# A nanobody on the helical face of a UPF0102 protein

The surface this nanobody covers on UPF0102 protein ENQ61_04885, from Chloroflexota, consists of one face of a helix, the loops beside it and the end of the chain.

Target sequence: MANTKSTKHTPNKHHTGQRGETAAAAYLQANGYTIVGMNWRCKVGEIDIIARAADGLYVFVEVRTRESIDTAFESVTPHKREKMIRAAYAYADIHPDADENWRIDVIAVVLTLDQPIIQHVQDALDW

Starting nanobody: DVQLVESGGGLVQPGGSLRLSCAASESISSLGTLAWYRQGPGEQRELVAVIRRKGRTKYADSVKGRFTISRDNAKNMVYLLMSNLRPEDTAVYYCNRIDEGPWGQGTQVTVSS

The predicted pose of the binder on its target:
Amino acid sequence: MANTKSTKHTPNKHHTGQRGETAAAAYLQANGYTIVGMNWRCKVGEIDIIARAADGLYVFVEVRTRESIDTAFESVTPHKREKMIRAAYAYADIHPDADENWRIDVIAVVLTLDQPIIQHVQDALDW
Amino acid sequence: DVQLVESGGGLVQPGGSLRLSCAASESISSLGTLAWYRQGPGEQRELVAVIRRKGRTKYADSVKGRFTISRDNAKNMVYLLMSNLRPEDTAVYYCNRIDEGPWGQGTQVTVSS
Repeated sequence: MANTKSTKHTPNKHHTGQRGETAAAAYLQANGYTIVGMNWRCKVGEIDIIARAADGLYVFVEVRTRESIDTAFESVTPHKREKMIRAAYAYADIHPDADENWRIDVIAVVLTLDQPIIQHVQDALDW
Repeated sequence: DVQLVESGGGLVQPGGSLRLSCAASESISSLGTLAWYRQGPGEQRELVAVIRRKGRTKYADSVKGRFTISRDNAKNMVYLLMSNLRPEDTAVYYCNRIDEGPWGQGTQVTVSS
């Protein structure tokens, strides 16, 4: 158990990120969101999870998987925030039902041997 | 590709106003979100303001309340009205689609006593 704190299975950022995104998606589904898509990419950025809230609002989710909740939130840099905002507008431009009907959330994930620790901040990116 | 050409920059004193213009080579009525960006000396280009196809706007916190973006689809123009200018607003200003078409040369805004 203690020897899993390193990358001894040769896990990399890709595997850790995928586990974090899977955990965030499961969290969202358990909390009444419908997953519309994952890992949506455009020329100017990407969106980790696209979900719909129960009221129909599109929720674009940035997932940050780190060793603590605080370091996960600290990892959302100004540059990353701008790219997420541009990606959101790009998505809305080609998906009319998301037009004027979206927000950006951040989900911090800490992977554990048992259940992941998750903190969800709604409408997390001011511009 | 739609080409966007910026104009209207210049030298202005702190507290002054300028109106930037962005002329499109073709119709912008079918384009989605359009934006103004700026790049200060030694800095990365940053998003300043956006305007949606139907006119809804958003602004960076640093310019909120001072800058107004607008679009005139009939004239194929995007504008940035800048009021209460500060030295920190000194930059080359660029207009582009949010999904990034070709960059123009930009227009220099210098706010100095």

Residues are numbered sequentially along each chain, not by an antibody scheme. All structures are models, and every effect comes from comparing predicted interfaces, not from measurement. Each variant is made from, and judged against, the best design so far, called the parent.

## CDR1 and CDR3 along the helix

The first variant combines T33L and E100D. The binder's T33, in CDR1, rests on target Y89 and hydrogen-bonds to D93, while its E100, in CDR3, forms a salt bridge with target R86 and a backbone hydrogen bond to K43. Predicted binding is greatly reduced, and the model finds no reliable pose. Leucine lacks threonine's hydroxyl and aspartate has a shorter reach than glutamate, so either could be responsible.

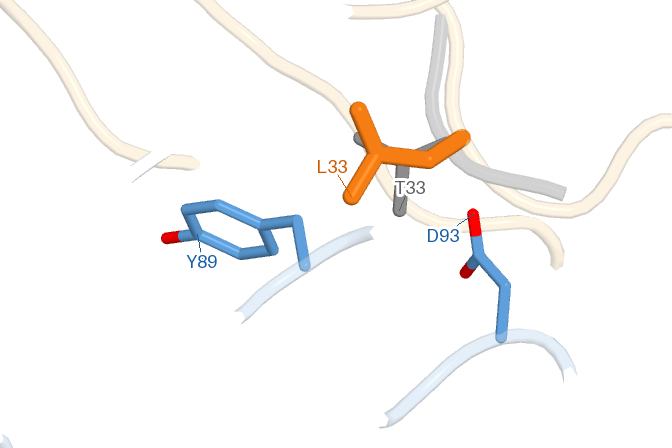
T33L near target Y89 and D93, with the designs superimposed, the old side chain gray, the new one orange and target residues blue. Throughout, dashed lines are the polar contacts of just the one model drawn; only those that persist from model to model count as bonds in the text.

Y59F and G101D come next. Y59, in CDR2, only grazes target W127, and G101, in CDR3, has no consistent partner. Predicted binding is improved, and this variant becomes the parent. F59 still grazes W127, but D101 forms a salt bridge with target R86, the likelier source of the gain. The binder's E100 moves its salt bridge from R86 to K43, and its backbone hydrogen bond from K43 to R86. Binder I98 gains a backbone hydrogen bond to R86, and framework R45 pairs with target E82, although it also approaches the like-charged R86.

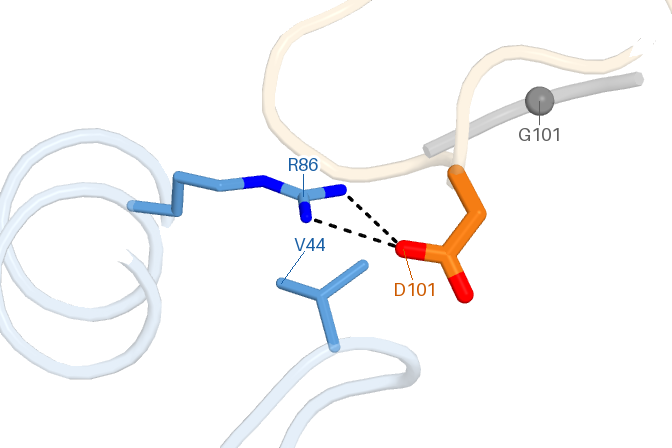
G101D near target V44 and R86, with the designs superimposed.

## The loops flanking the helix

R56Y and D99M each remove a charge from the binder. R56, in CDR2, lies against target E100 and forms a salt bridge with it; D99, in CDR3, brushes target K43, V44, R86 and A90. The pair sharply reduces predicted binding, leaving the pose uncertain. The lost salt bridge may matter, as may the loss of an acid near the target's basic residues.

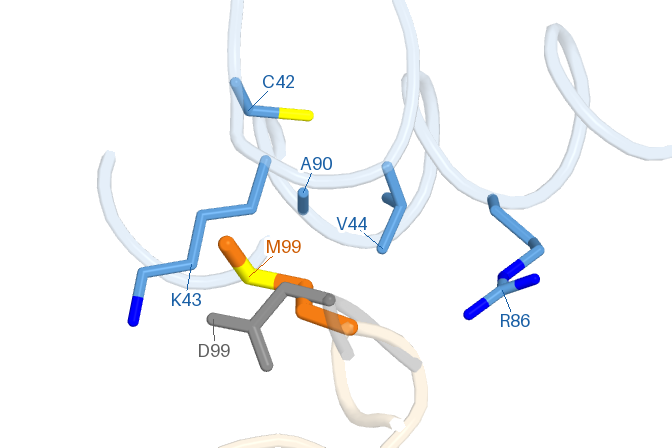
Binder D99M with target C42, K43, V44, R86 and A90.

Another variant pairs T33I with I98H. T33 touches target Y89 and D93, and I98, in CDR3, packs against R86 and Y89. Predicted binding is much reduced, with no dependable placement of the binder. Isoleucine keeps threonine's branching but not its hydroxyl, and the polar histidine ring may fit poorly where an aliphatic side chain lay.

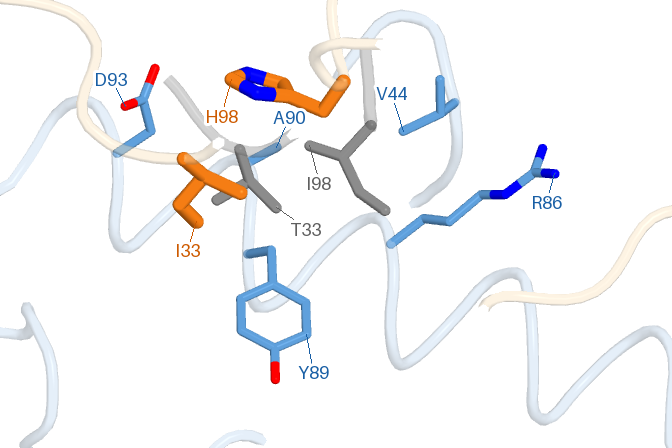
I98H and T33I with target V44, R86, Y89, A90 and D93.

T33V and E100S alter the binder's links to target D93 and K43, respectively. Again predicted binding is greatly reduced. V33, nearly threonine's shape, still lies on Y89 but no longer hydrogen-bonds to D93. S100 keeps the backbone bond to R86 and loses K43. Framework Y37 also lets go of target R86, and R45 of E82. Preserving shape at position 33 and a backbone bond at 100 appears insufficient without the polar side-chain contacts.

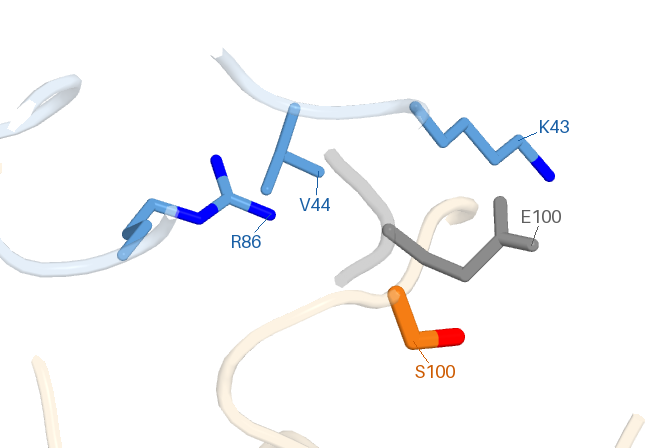
Binder E100S with target K43, V44 and R86.

## The aromatic patch and the adjoining loops

V50K and F59M both fall in CDR2, where V50 packs against target Y89 and W127, and F59 is at the margin of W127. The result is a large reduction in predicted binding and no trustworthy pose. Lysine is the more probable cause, since it brings a charge into a hydrophobic contact.

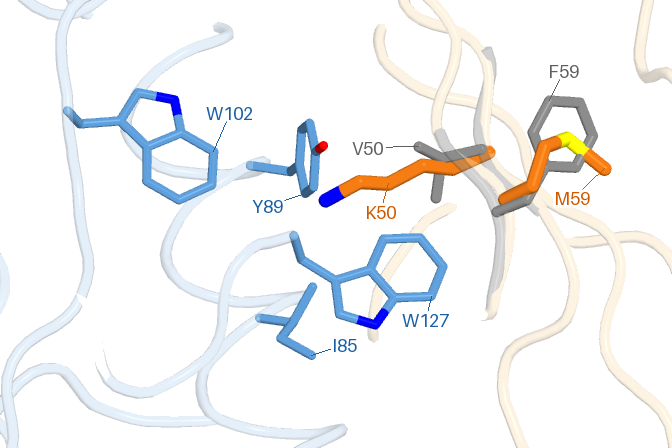
V50K and F59M near target I85, Y89, W102 and W127, with the designs superimposed.

D99M returns, now with K54R. The binder's D99 lightly touches the target's K43 loop and helix, while K54, in CDR2, forms a salt bridge with the target's own D99. Predicted binding is severely reduced, and the pose is unresolved. Because K54R preserves charge and both methionine variants fare badly, suspicion falls on D99M, though it is never tested alone.

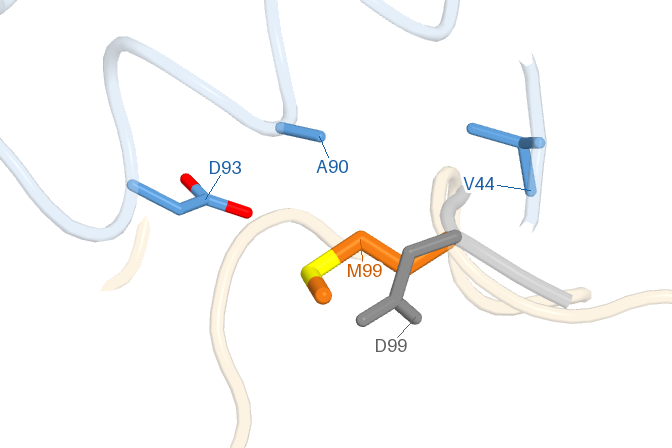
Binder D99M with target V44, A90 and D93.

I98R and D99Q change neighbors in CDR3: the isoleucine lying on target R86 and Y89, and the aspartate skimming K43 and V44. Here too predicted binding is strongly reduced, with no settled pose. Adding a positive charge and removing a negative one beside target K43 and R86 is plausibly repulsive.

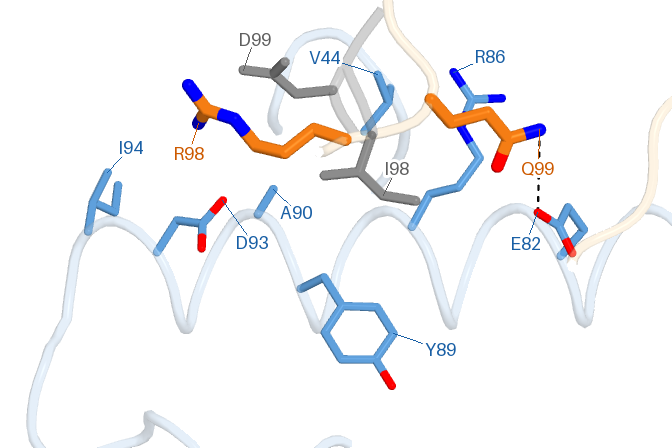
Binder I98R and D99Q with target V44, E82, R86, Y89, A90, D93 and I94.

## CDR2 at the acidic loop and C terminus

R52L and R56K replace the CDR2 arginines facing the target's acids. R52 lies on target Y89 and forms salt bridges with D93, D99 and E100; R56 also pairs with target E100. Predicted binding is improved, and both swaps pass into a new parent. L52 packs against target Y89 and E100, and K56 rests on E100 without a salt bridge. The contacts do not readily explain the gain, but these salt bridges seem dispensable, perhaps because pairing charges barely repays the cost of stripping away their water.

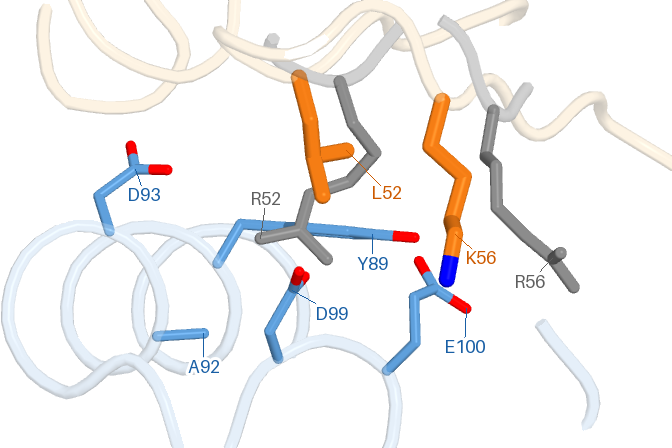
R52L and R56K with target Y89, A92, D93, D99 and E100.

V50L and K58Y enlarge side chains at the end of the target chain. V50 touches target Y89 and W127, while K58, also in CDR2, lies along W127 and hydrogen-bonds to its backbone. Predicted binding is drastically reduced, and no convincing pose emerges. Leucine may crowd a space that suits valine, and tyrosine may be unable to reproduce lysine's bond.

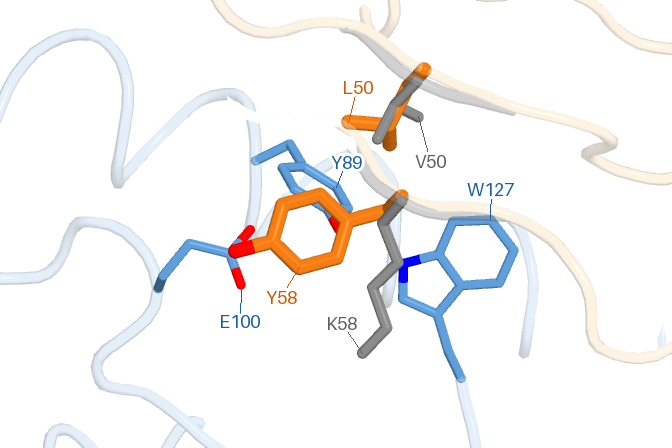
K58Y and V50L near target Y89, E100 and W127, with the designs superimposed.

In K56S with R97K, the old K56 rests on target E100 and the old R97, in CDR3, just reaches target R86. Predicted binding is essentially unchanged, so the parent stays. S56 hydrogen-bonds to target E100, K97 has no regular contact, and binder K54 gains a salt bridge with target D99. Position 56 apparently needs neither length nor charge.

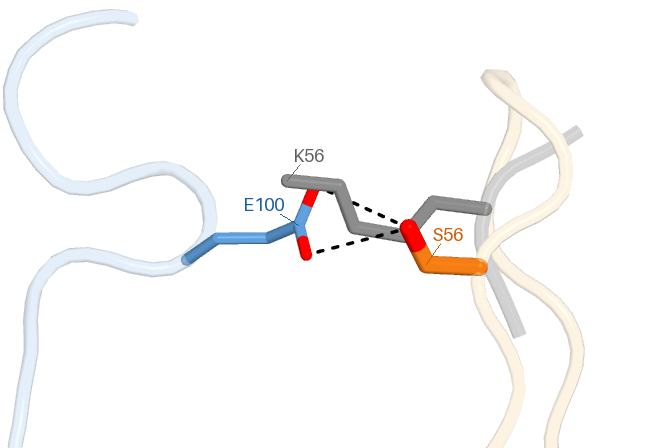
K56S with target E100.

## The helix and its rim

T33M and E100W put large hydrophobic side chains in place of the binder's polar partners for target D93 and K43. This greatly reduces predicted binding and leaves the binder without a clear position. Neither newcomer can readily replace the hydroxyl's bond or the salt bridge, and their bulk may also interfere.

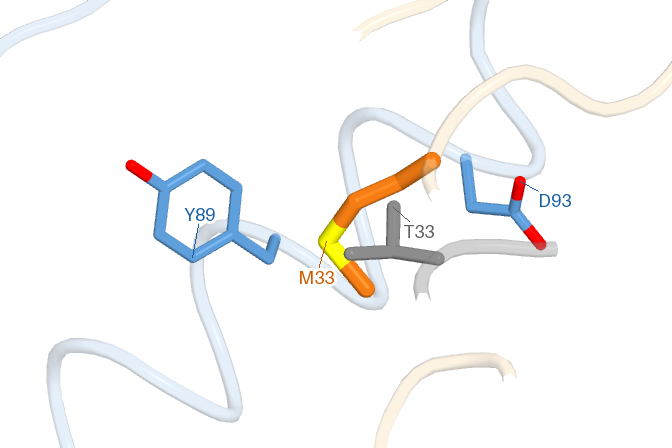
T33M with target Y89 and D93.

I98L and D101P both concern target R86, which I98 packs against and D101 pairs with. Predicted binding is far reduced, and the pose is in doubt. Leucine changes only the branching, whereas proline removes the acid and constrains the CDR3 backbone, making it the stronger suspect.

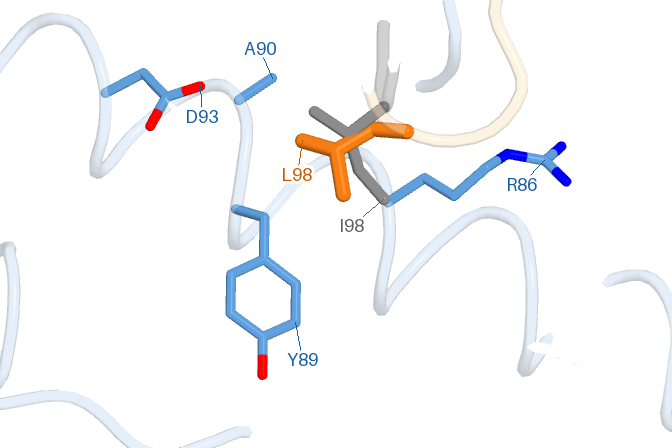
I98L with target R86, Y89, A90 and D93.

T33A shrinks the residue touching target Y89 and D93, while K58R modifies the one bonded to W127. A steep reduction in predicted binding follows. A33 touches D93 and keeps the backbone hydrogen bond, but loses the side-chain bond and Y89. R58 leaves W127 for Y89, which binder L52 no longer touches. Binder R53 gains bonds to D93, while R97 approaches the like-charged target K43. The new contacts apparently cannot make up for those lost.

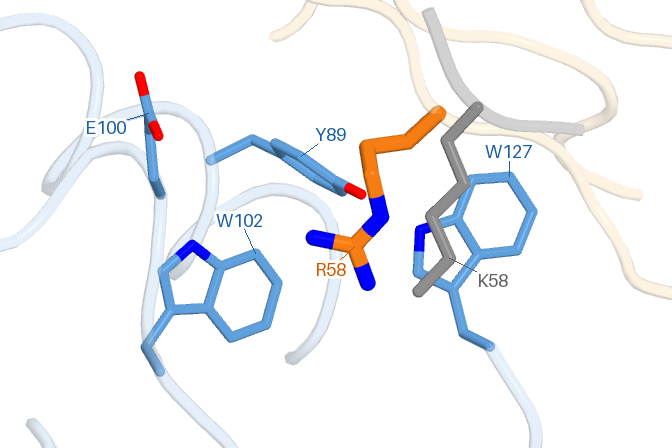
K58R with target Y89, E100, W102 and W127.

T33F and R53N both sit by target D93, which T33 hydrogen-bonds to and R53, in CDR2, only brushes. Predicted binding is heavily reduced, with no credible pose. Small, branched and bulky replacements for T33 have all fared badly, which points to their shared lack of a hydroxyl, although each came with a second swap.

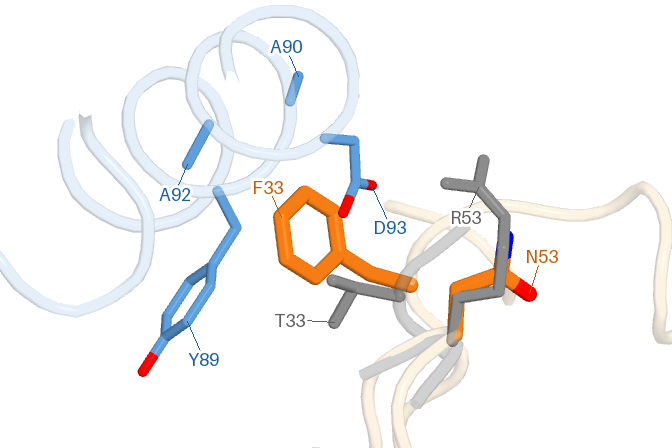
T33F and R53N near target Y89, A90, A92 and D93, with the designs superimposed.

L52N is paired with R97E. L52 packs against target Y89 and E100, and R97 lies at the fringe of R86. Predicted binding is improved, and the variant becomes the parent. N52 hydrogen-bonds to target D99 and E100, and binder K54 pairs with target D99. E97 has no lasting contact, but the binder's D99 now packs against target C42 and hydrogen-bonds to the backbone of K43. A neutral amide may suit the acidic loop, and a more negative CDR3 may suit the basic patch; the credit cannot be divided.

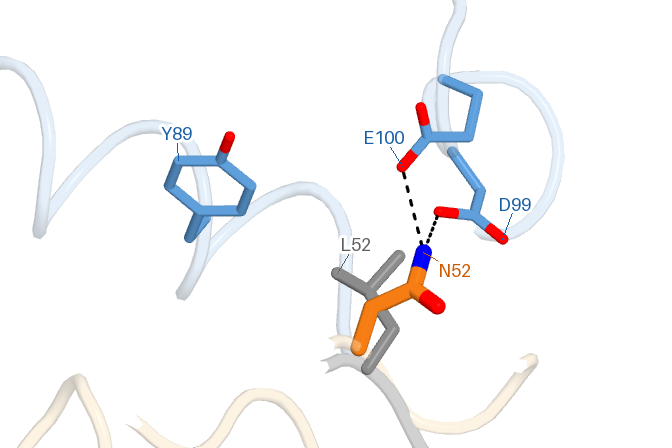
L52N with target Y89, D99 and E100.

## What the target asks of a binder

The best design overall carries R52N, R56K, Y59F, R97E and G101D. Its modelled interface is confident, and its predicted binding is greatly improved over the start.

Final nanobody: DVQLVESGGGLVQPGGSLRLSCAASESISSLGTLAWYRQGPGEQRELVAVINRKGKTKFADSVKGRFTISRDNAKNMVYLLMSNLRPEDTAVYYCNEIDEDPWGQGTQVTVSS

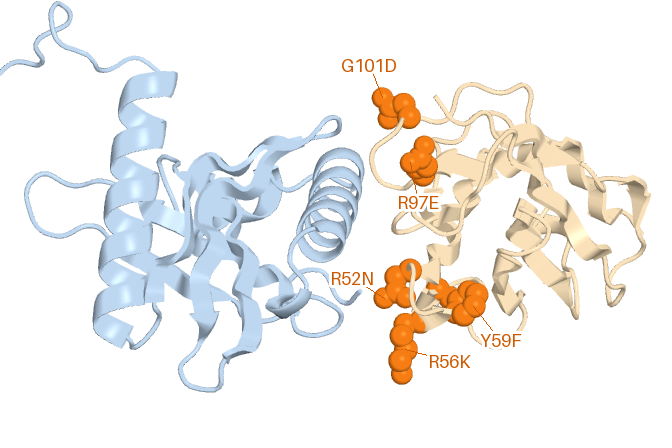
The final complex, with the target pale blue, the binder pale orange and side chains that differ from the start as orange spheres.

Because swaps came in pairs, the preferences at single positions are inferences. The predictions favor an acidic CDR3, with D99, E100 and D101 facing the target's basic patch of K43, K83 and R86. They favor compact aliphatic side chains on the target's aromatics: binder V50 against Y89 and W127, and I98 against Y89 and R86. Framework Y37, R45 and L47 add contacts with target R86, E82 and W127, respectively.

Binder position 33 appears to need threonine's hydroxyl for target D93, and position 58 a lysine for the backbone of W127. At the target's acidic loop, neutral hydrogen bonding from N52 serves well alongside K54, and position 56 is more permissive. The predictions argue against hydrophobic replacements for T33, added bulk or charge at 50, reshaping I98 and removing the acids from CDR3.